Student: The residue that stands out at this site is a tyrosine on one of the target's helices, with a ring to pack against and a hydroxyl for hydrogen bonding. The target is a cytosolic protein, or possibly one domain of it: MTADWLEGAIDVHVHTAPAMVDRAQDDPALARDALEAGLDAVVVKSHVVPTVGRVDAVNSALGEQILHGGITLNGSVGGLNPEAVETALELGAKIVWLPTTWARNHAARARAAGEAVFVGQRVPTEAEDLEVTNGSGVTTAVQRIIDLVAEYDAVLATGHISPTEIEAVVDACTEREATCLINHPFFRITDLSIEQQLSLAERGAVMEYCAYAVESTPGHTVDRVAEALERLGSSHCVLATDYGQVGNPAVPGLAEFATAVSDAGASETAVRRSLTDTPTHLIGL

The starting design is an 86-residue minibinder: GFEELLKLLEKGDDYEAFKKLFSKKPKKAADDLIKAILEGKFTFIMKYNLMNFLGEILEEFEGDPDNEETYKYALKLQNFIRNPAP

The predicted pose of the binder on its target:
Amino acid sequence: MTADWLEGAIDVHVHTAPAMVDRAQDDPALARDALEAGLDAVVVKSHVVPTVGRVDAVNSALGEQILHGGITLNGSVGGLNPEAVETALELGAKIVWLPTTWARNHAARARAAGEAVFVGQRVPTEAEDLEVTNGSGVTTAVQRIIDLVAEYDAVLATGHISPTEIEAVVDACTEREATCLINHPFFRITDLSIEQQLSLAERGAVMEYCAYAVESTPGHTVDRVAEALERLGSSHCVLATDYGQVGNPAVPGLAEFATAVSDAGASETAVRRSLTDTPTHLIGL
Amino acid sequence: GFEELLKLLEKGDDYEAFKKLFSKKPKKAADDLIKAILEGKFTFIMKYNLMNFLGEILEEFEGDPDNEETYKYALKLQNFIRNPAP
């Protein structure tokens, strides 16, 4: 007998069409699924374009405030671009994601493999890829971005930056009173030990555990997610999907992931809070 | 058959049975599993269990000339899950 996980839940990390690759569903289909299941909100992510404006059109058409948007700071928006960030925040962005496919950490791995990334964009060159630190801390552009995020009470998410960069960003966010979200910290590109995650949580960071990262990482990372919920405490943890790949619809995926984490030993209370209370507080709803 | 593979993935507790069925026709099994994933027939737990079983196959058959096809198509399927095609 599966517990009903979805009433009041929030998924802060879902990809939809339009995109440069095929997606499981578009924004209206996601919104309808979320409403039918009783979710409070979904934050729509795109690697390539801001999602703030398009979510507003869907919400208006449905008469419901269900989808929220953000901006991912890859090359298609000008990279680490405070002007794009400020505009997205003025339009209601909940989450500003630091670079993903254009982060040096990610792009260097993609270049070494000789393979395009899953988002349909070309792989940036070493001259084009993005670093958020300069050897003495976060760059001036990133400092400005963090200040904007704090000003608007939004969330800065770490994307695919390296573990060393994550440390610097969390310190800068704490210093500047911005909320920092660590995307999929057990994922290959952003792999952090549980001890590193505990240290980051003690400095105020929130960990985001994603169904896609778990299912696509060899080994038994569901057990690690369950351990993390118990050790960090649910007030520092969010469960999300990072779904939207063909075959990966987000709403049923969130419930299935929650069940798997509970079955792996996390308490029902911790799982429920990581789906409801924590993400609600995170995005200010 | 293929339906047996799906049932093994739902349970996730019998690597030897999965390995035996997958190895009979590894190209066909991999192709059918990819198609089923793309058609939305996989739950989270089925994908999770598949990734674990593929990891065991890759570890067991690395460098084994008698099981090159099984290794090849297990790797293809693992790479699909880790880096889905655009």
């Amino acid at each position: 007998m599966t517990a009903d996980w979805l009433e009041g839940a929030i998924d802060v990390h879902v990809h939809t069409a339009p995109a440069m690759v095929d997606r499981a569903q578009d924004d209206p289909a996601l919104a309808r699924d979320a409403l039918e299941a009783g979710l409070d909100a979904v934050v729509v992510k795109s690697h390539v374009v801001p999602t703030v404006g398009r979510v507003d059109a869907v919400n208006s058409a449905l008469g419901e405030q269900i989808l929220h948007g953000g901006i991912t700071l890859n090359g298609s928006v000008g990279g680490l671009n405070p002007e794009a960030v400020e505009t997205a925040l003025e339009l209601g962005a909940k989450i500003v994601w630091l670079p993903t496919t254009w982060a040096r950490n990610h792009a260097a791995r993609a270049r070494a493999a000789g393979e395009a990334v899953f988002v349909g964009q070309r792989v940036p060159t070493e001259a084009e890829d993005l670093e958020v630190t300069n050897g003495s801390g976060v760059t001036t552009a990133v400092q400005r971005i963090i200040d904007l995020v704090a000003e608007y009470d939004a969330v800065l998410a770490t994307g695919h930056i390296s573990p060393t960069e994550i440390e610097a960003v969390v310190d800068a966010c704490t210093e500047r009173e911005a909320t920092c979200l660590i995307n999929h910290p057990f994922f290959r590109i952003t792999d952090l030990s549980i001890e590193q995650q505990l240290s980051l949580a003690e400095r105020g960071a929130v960990m985001e555990y994603c169904a896609y990262a778990v299912e696509s990482t060899p080994g038994h990372t569901v057990d690690r997610v369950a351990e993390a919920l118990e050790r960090l405490g649910s007030s520092h943890c969010v469960l999300a999907t990072d779904y939207g790949q063909v075959g990966n619809p987000a709403v049923p995926g969130l419930a299935e992931f929650a069940t798997a984490v509970s079955d792996a030993g996390a308490s029902e209370t911790a799982v429920r809070r990581s789906l409801t209370d924590t993400p609600t507080h995170l995005i200010g709803l | 058959g293929f339906e047996e593979l799906l049932k093994l993935l739902e349970k996730g507790d019998d690597y030897e049975a999965f390995k035996k069925l997958f190895s009979k026709k590894p190209k066909k099994a991999a192709d059918d599993l990819i198609k089923a994933i793309l058609e939305g027939k996989f739950t989270f737990i089925m994908k999770y269990n598949l990734m674990n079983f593929l990891g065991e196959i890759l570890e067991e058959f690395e460098g084994d000339p008698d099981n090159e096809e099984t290794y090849k198509y297990a790797l293809k399927l693992q790479n699909f899950i880790r880096n889905p095609a655009p």

How do they meet?

Tutor: Every structure and binding outcome here comes from prediction, and none from measurement. That tyrosine, Tyr212, hydrogen-bonds to the backbone of binder Ile81 and Arg82. On the binder's fourth helix, Phe44 lies against target Ala211, Val214, Phe257 and Ala260, Lys47 forms a salt bridge with target Glu215, and Tyr48 meets the target loop around His220. Each trial changes the template, meaning the best binder so far.

Student: Does the first trial, Glu3Gln, Lys11Glu and Pro84Gln, make this a better binder?

Tutor: Yes, it is predicted to, and it becomes the template. First-helix positions 3 and 11 make no steady contact. In the binder's tail, Pro84 only grazes the target, whereas Gln84 packs against target Gln245 and hydrogen-bonds to Tyr212 and the Val246 backbone. The last two binder residues also gain backbone bonds to target Arg23, though Lys47 loses its bond to target Tyr243. A better anchored tail is a plausible cause, but no substitution is tested alone.

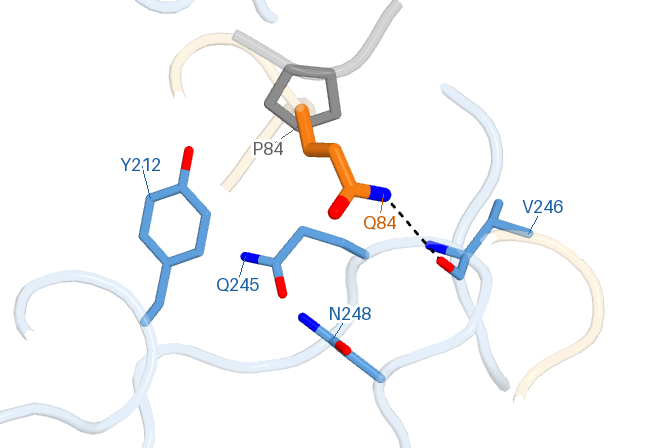
Pro84Gln beside target Tyr212, Gln245 and Val246, with the old side chain gray, the new one orange and target residues blue. Each close-up shows one of several predicted models, with close polar atoms joined by dashes; the text follows the consensus of the predictions, so the two can differ.

Student: Do Gln3Glu, Tyr48Asp and Gln84Pro reduce the binder's hold on the target?

Tutor: Yes, the predicted hold is greatly reduced, and the binder sits differently. Tyr48 packs against target Val214, Thr221 and Val222, but the short, charged Asp48 finds no lasting partner. Pro84 trades the glutamine's contacts for target Phe118 and Arg188. Either loss could matter, and the template stays.

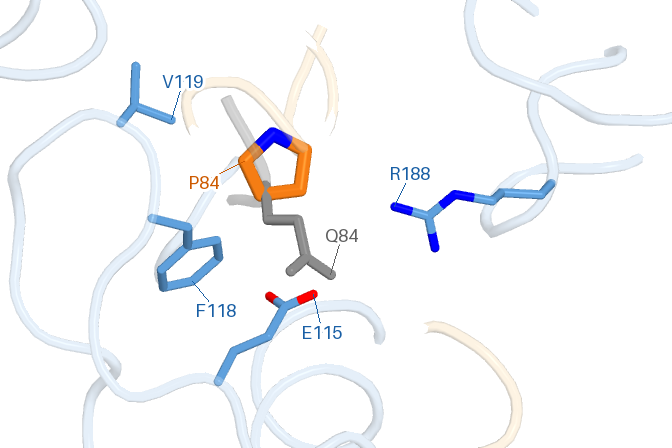
Gln84Pro near target Phe118 and Arg188, with the old binder laid onto the new pose.

Student: Do Lys47Glu and Arg82Gln leave the target bound more firmly?

Tutor: No, far less firmly in the prediction, which settles on no reliable arrangement. Glu47 would replace the salt bridge to target Glu215 with two facing negative charges. Gln82, on the fifth helix, would remove a positive charge near target Arg188, so I suspect position 47 more, though the pair isn't separated.

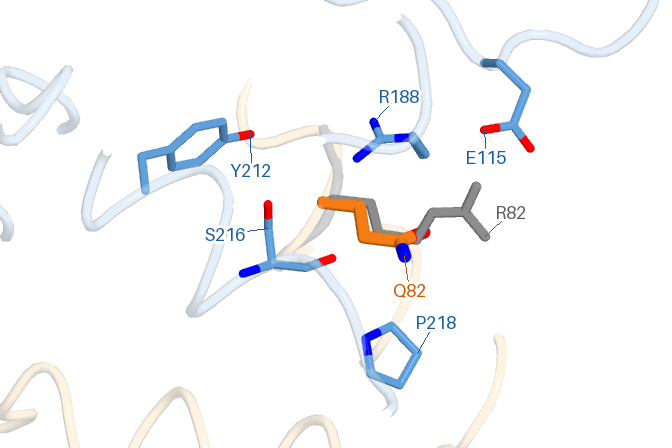
Arg82Gln near target Arg188 and Tyr212, with the variant laid onto the earlier design's pose.

Student: How do Met51Ser, Pro65Glu and Gln84Arg change binding?

Tutor: They boost predicted binding and are carried forward. Arg84 keeps the glutamine's contacts and adds packing against target Tyr212, which suits its long, flat-tipped side chain. Binder Lys47 regains its bond to target Tyr243. Ser51 only brushes target Ser216 and Pro218, where methionine packs, and loop position 65 stays off the interface. The extra tail contact may contribute.

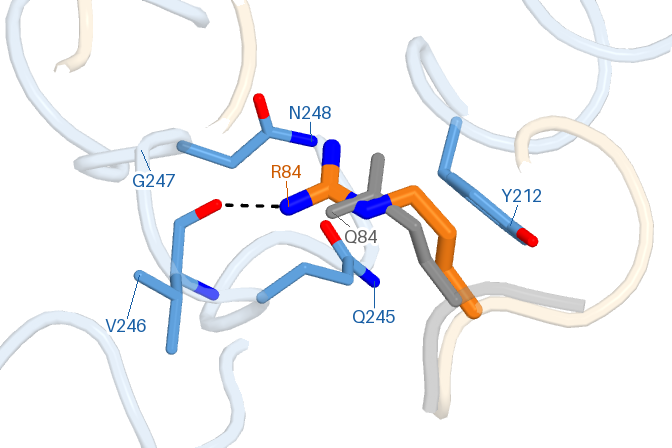
Gln84Arg beside target Tyr212, Gln245 and Val246.

Student: With Phe44Arg and Ala85Asn, would binding suffer?

Tutor: Yes, it is expected to suffer badly, and no dependable complex emerges. Arginine would put a charge into the largely nonpolar patch that Phe44 fills. Asparagine would put a larger, polar group where Ala85 rests against target Phe118 and Val119. Both look like mismatches.

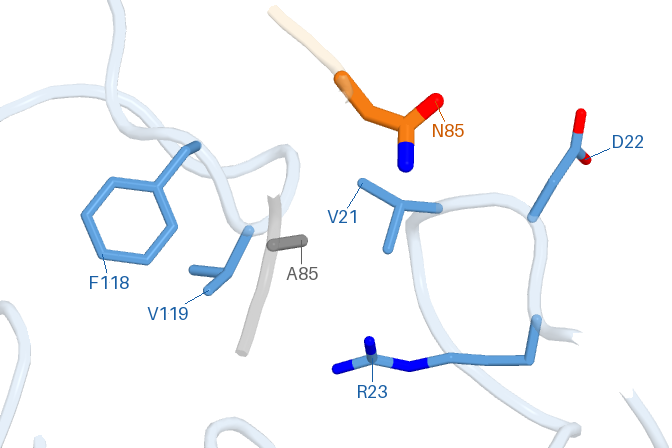
Ala85Asn near target Arg23, Phe118 and Val119, with the variant laid onto the earlier design's pose.

Student: Would a variant with Lys47Gln and Tyr48His lose its grip?

Tutor: No, its modelled grip stays about the same, so the template is unchanged. Gln47 gives up the salt bridge and the bond to target Tyr243, but still packs against Glu215 and bonds to Asn248. His48 keeps the tyrosine's packing and hydrogen-bonds to the backbone of target Val214, Thr221 and Val222. Both changes may be harmless, or one may offset the other.

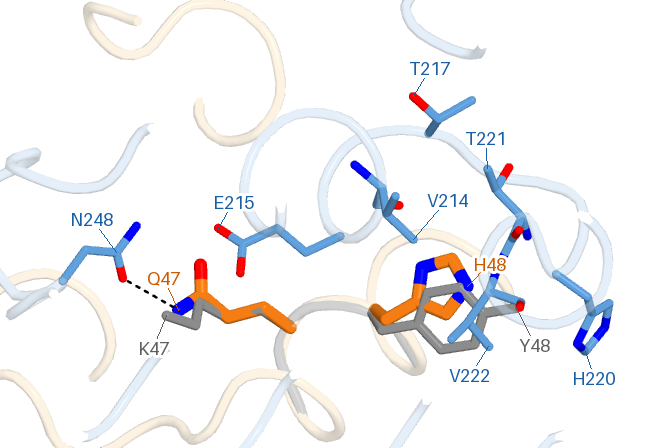
Lys47Gln and Tyr48His beside target Val214, Glu215, Val222 and Asn248.

Student: Do Phe44Gly, Tyr48Phe and Asn83Met improve the binder?

Tutor: No, it is predicted to be worse. Gly44 keeps only a backbone bond to target Glu256. Phe48 moves into the vacated patch, abandoning the tyrosine's hydrogen bonds, and Lys47 loses its salt bridge. Met83 gains contacts with target Val117 and Val119, where asparagine has little. I infer that one ring cannot do the work of two.

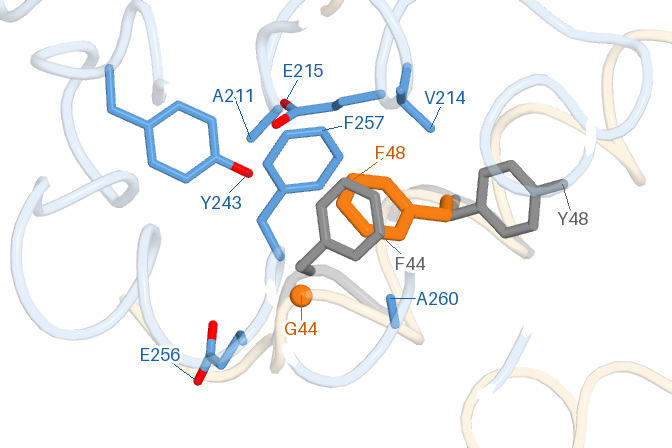
Phe44Gly and Tyr48Phe beside target Ala211, Val214, Phe257 and Ala260.

Student: Is the hold reduced by Phe44Gln, Arg82Lys and Ala85Asp?

Tutor: Yes, the computed hold falls sharply. Gln44 hydrogen-bonds to target Tyr243 and nearby backbone, but no longer packs against Ala211, Val214 or Ala260. Lys82 loses the backbone bonds to target Arg188 and Tyr212. Asp85 gains a salt bridge with target Arg23 but loses Val119 and its backbone bonds. The new polar contacts apparently don't repay these losses.

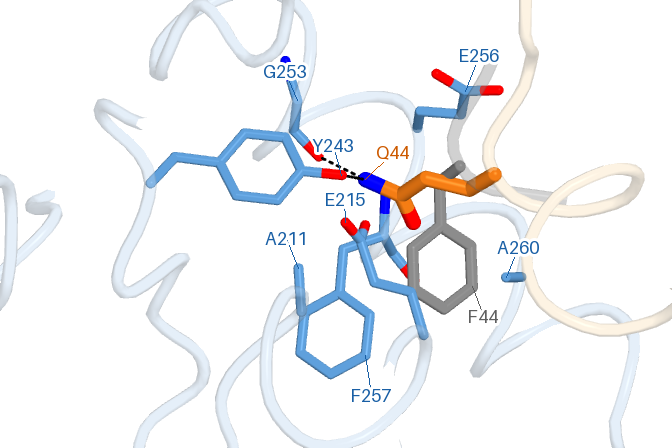
Phe44Gln beside target Tyr243, Glu256 and Phe257.

Student: I'm curious whether Tyr48Arg, Asn52Ser and Ala85Pro bind the target more firmly than the template does.

Tutor: No, much less firmly, by prediction. Arg48 keeps only target Val214 from the tyrosine's many contacts. Ser52 seems too short to reach target Gly219 and His220, whose backbone Asn52 bonds to. Pro85 preserves the alanine's backbone bonds, so the likelier cause is that the fourth helix lets go of that target loop.

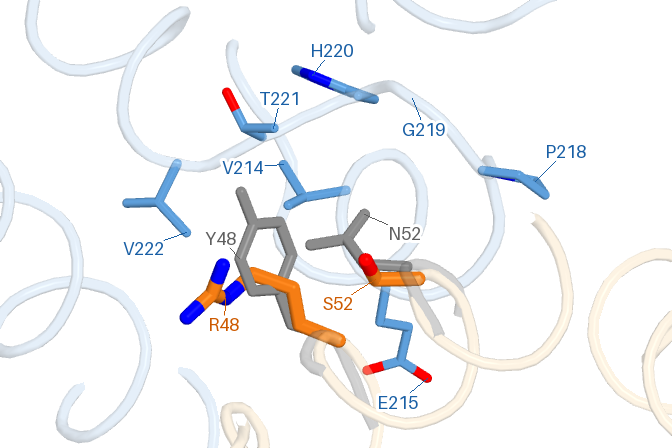
Tyr48Arg and Asn52Ser near target Val214, Gly219, His220 and Val222.

Student: What do Gly40Val, Arg84Val and Pro86Ala do to binding?

Tutor: They erode it heavily in the model. Val40, in a binder loop, adds packing against target Gly247 and Pro249. But Val84 loses the Tyr212 packing and the Val246 bond, and Ala86 loses target His47, Phe118 and Tyr212. Binder Lys47 also loses its salt bridge. Smaller tail residues may leave too little against the target.

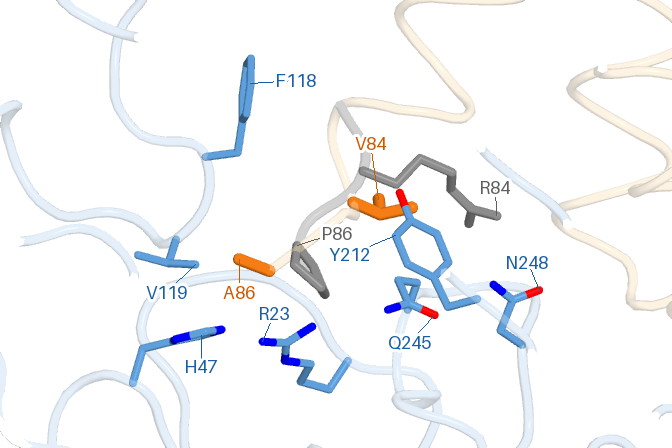
Arg84Val and Pro86Ala near target Arg23, His47, Tyr212 and Gln245.

Student: If Phe44Tyr, Lys47Leu and Tyr48His are made, does binding suffer?

Tutor: Yes, predicted binding suffers severely, with no trustworthy placement of the binder. Tyr44 would bring a hydroxyl to the nonpolar patch, and Leu47 can form none of lysine's side-chain bonds. His48 is tolerated alongside Gln47, so suspicion falls on the other two.

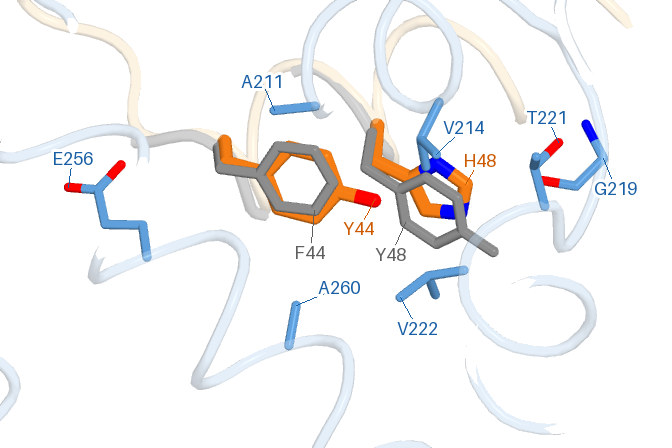
Phe44Tyr and Tyr48His near target Ala211, Val214, Val222 and Ala260.

Student: Does the binder lose grip with Gly40Gln, Thr43Arg and Arg82Asp?

Tutor: Yes, its predicted grip loosens greatly. Gln40 adds packing against target Gly247 and Pro249, and Arg43 lies against Glu256 as threonine does. Asp82 keeps its backbone bonds and removes the like-charge pairing with target Arg188, which sounds helpful. However, binder Arg84 comes away from Tyr212. That may matter, but the contacts don't fully explain so large a drop.

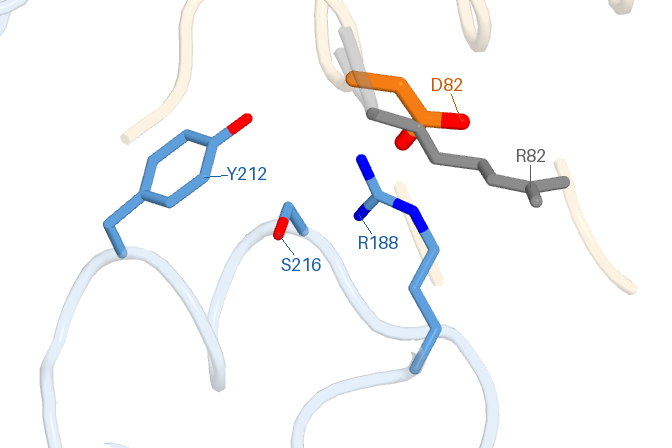
Arg82Asp beside target Arg188, Tyr212 and Ser216.

Student: Do Phe42Leu and Tyr48His make a better binder?

Tutor: Yes, the prediction improves, and this is the new template. His48 again keeps the packing and bonds to the backbone of target Val214, Thr221 and Val222, while Ser51 now packs against target Ser216. Loop position 42 has no steady contact either way, so any effect there is presumably indirect. Compared with the Gln47 variant, this one keeps Lys47 and adds Leu42, and either could account for the difference.

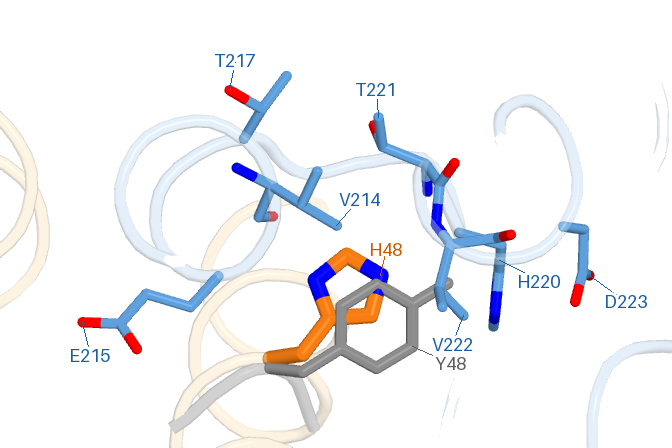
Tyr48His beside target Val214, His220, Thr221 and Val222.

Student: Do Asn52Met and Pro86Gln weaken the hold?

Tutor: No, the computed hold is about the same, and the template stands. Met52 packs against target Gly219 and His220 without asparagine's hydrogen bonds. Gln86 reaches new hydrogen-bond partners in target His160, His184 and Asp242, while binder His48 and Ser51 shed some contacts. Gains and losses may cancel.

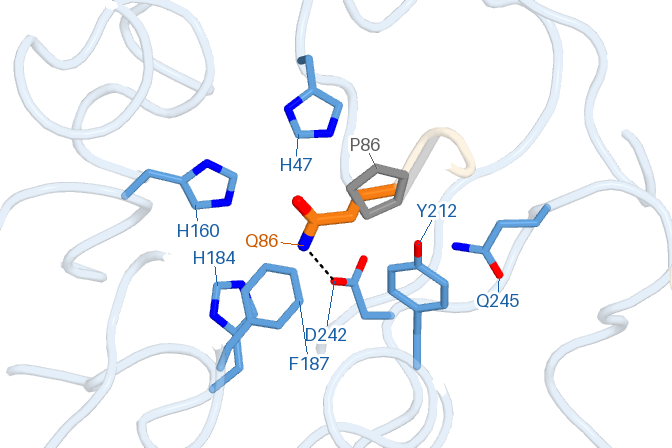
Pro86Gln among target His160, His184, Tyr212 and Asp242.

Student: Is the target bound more firmly with Ser51Met, Glu56Lys and Arg84Gln?

Tutor: No, less firmly, according to the prediction. Met51 regains target Pro218 but loses serine's bond to the Glu215 backbone. Gln84 loses the Tyr212 packing and the Val246 bond, and His48 loses its bond to target Val214. Position 56 makes no steady contact. This agrees with the earlier gain when Ser51 and Arg84 arrive together, without separating them.

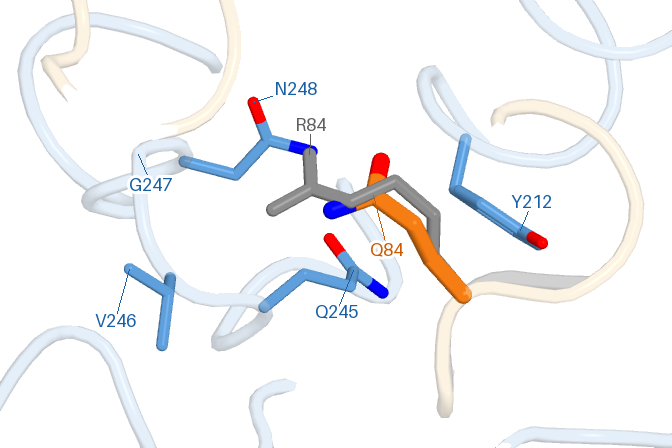
Arg84Gln beside target Tyr212, Gln245 and Val246.

Student: Which design is best overall?

Tutor: The template carrying Glu3Gln, Lys11Glu, Phe42Leu, Tyr48His, Met51Ser, Pro65Glu and Pro84Arg. It is predicted to bind far better than the start, with a confidently modelled interface: GFQELLKLLEEGDDYEAFKKLFSKKPKKAADDLIKAILEGKLTFIMKHNLSNFLGEILEEFEGDEDNEETYKYALKLQNFIRNRAP

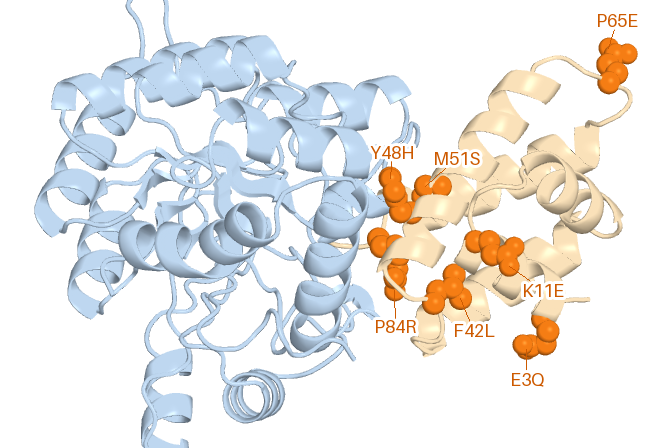
The whole final complex, with the target pale blue, the binder pale orange and side chains that differ from the start as orange spheres.

Student: So what does this target want from a binder?

Tutor: The predictions favor two anchors, the binder's fourth helix and its tail. On the helix, they favor Phe44 in the nonpolar patch, Lys47 facing target Glu215, and a hydrogen-bonding ring at 48, histidine or tyrosine, against the target's His220 loop. Glutamine at 47 appears tolerable. Small, polar Ser51 and Asn52 follow, though methionine at 52 is tolerated alongside Gln86.

Toward the tail, they favor keeping Arg82, a long Arg84 against target Tyr212 and Gln245, a small Ala85, and proline or possibly glutamine at 86.

They disfavor variants that replace Phe44, put an acidic or nonpolar residue at 47, swap the ring at 48 for a charged side chain, enlarge Gly40 or shorten residue 84. Since these substitutions always come in groups, each preference remains an inference.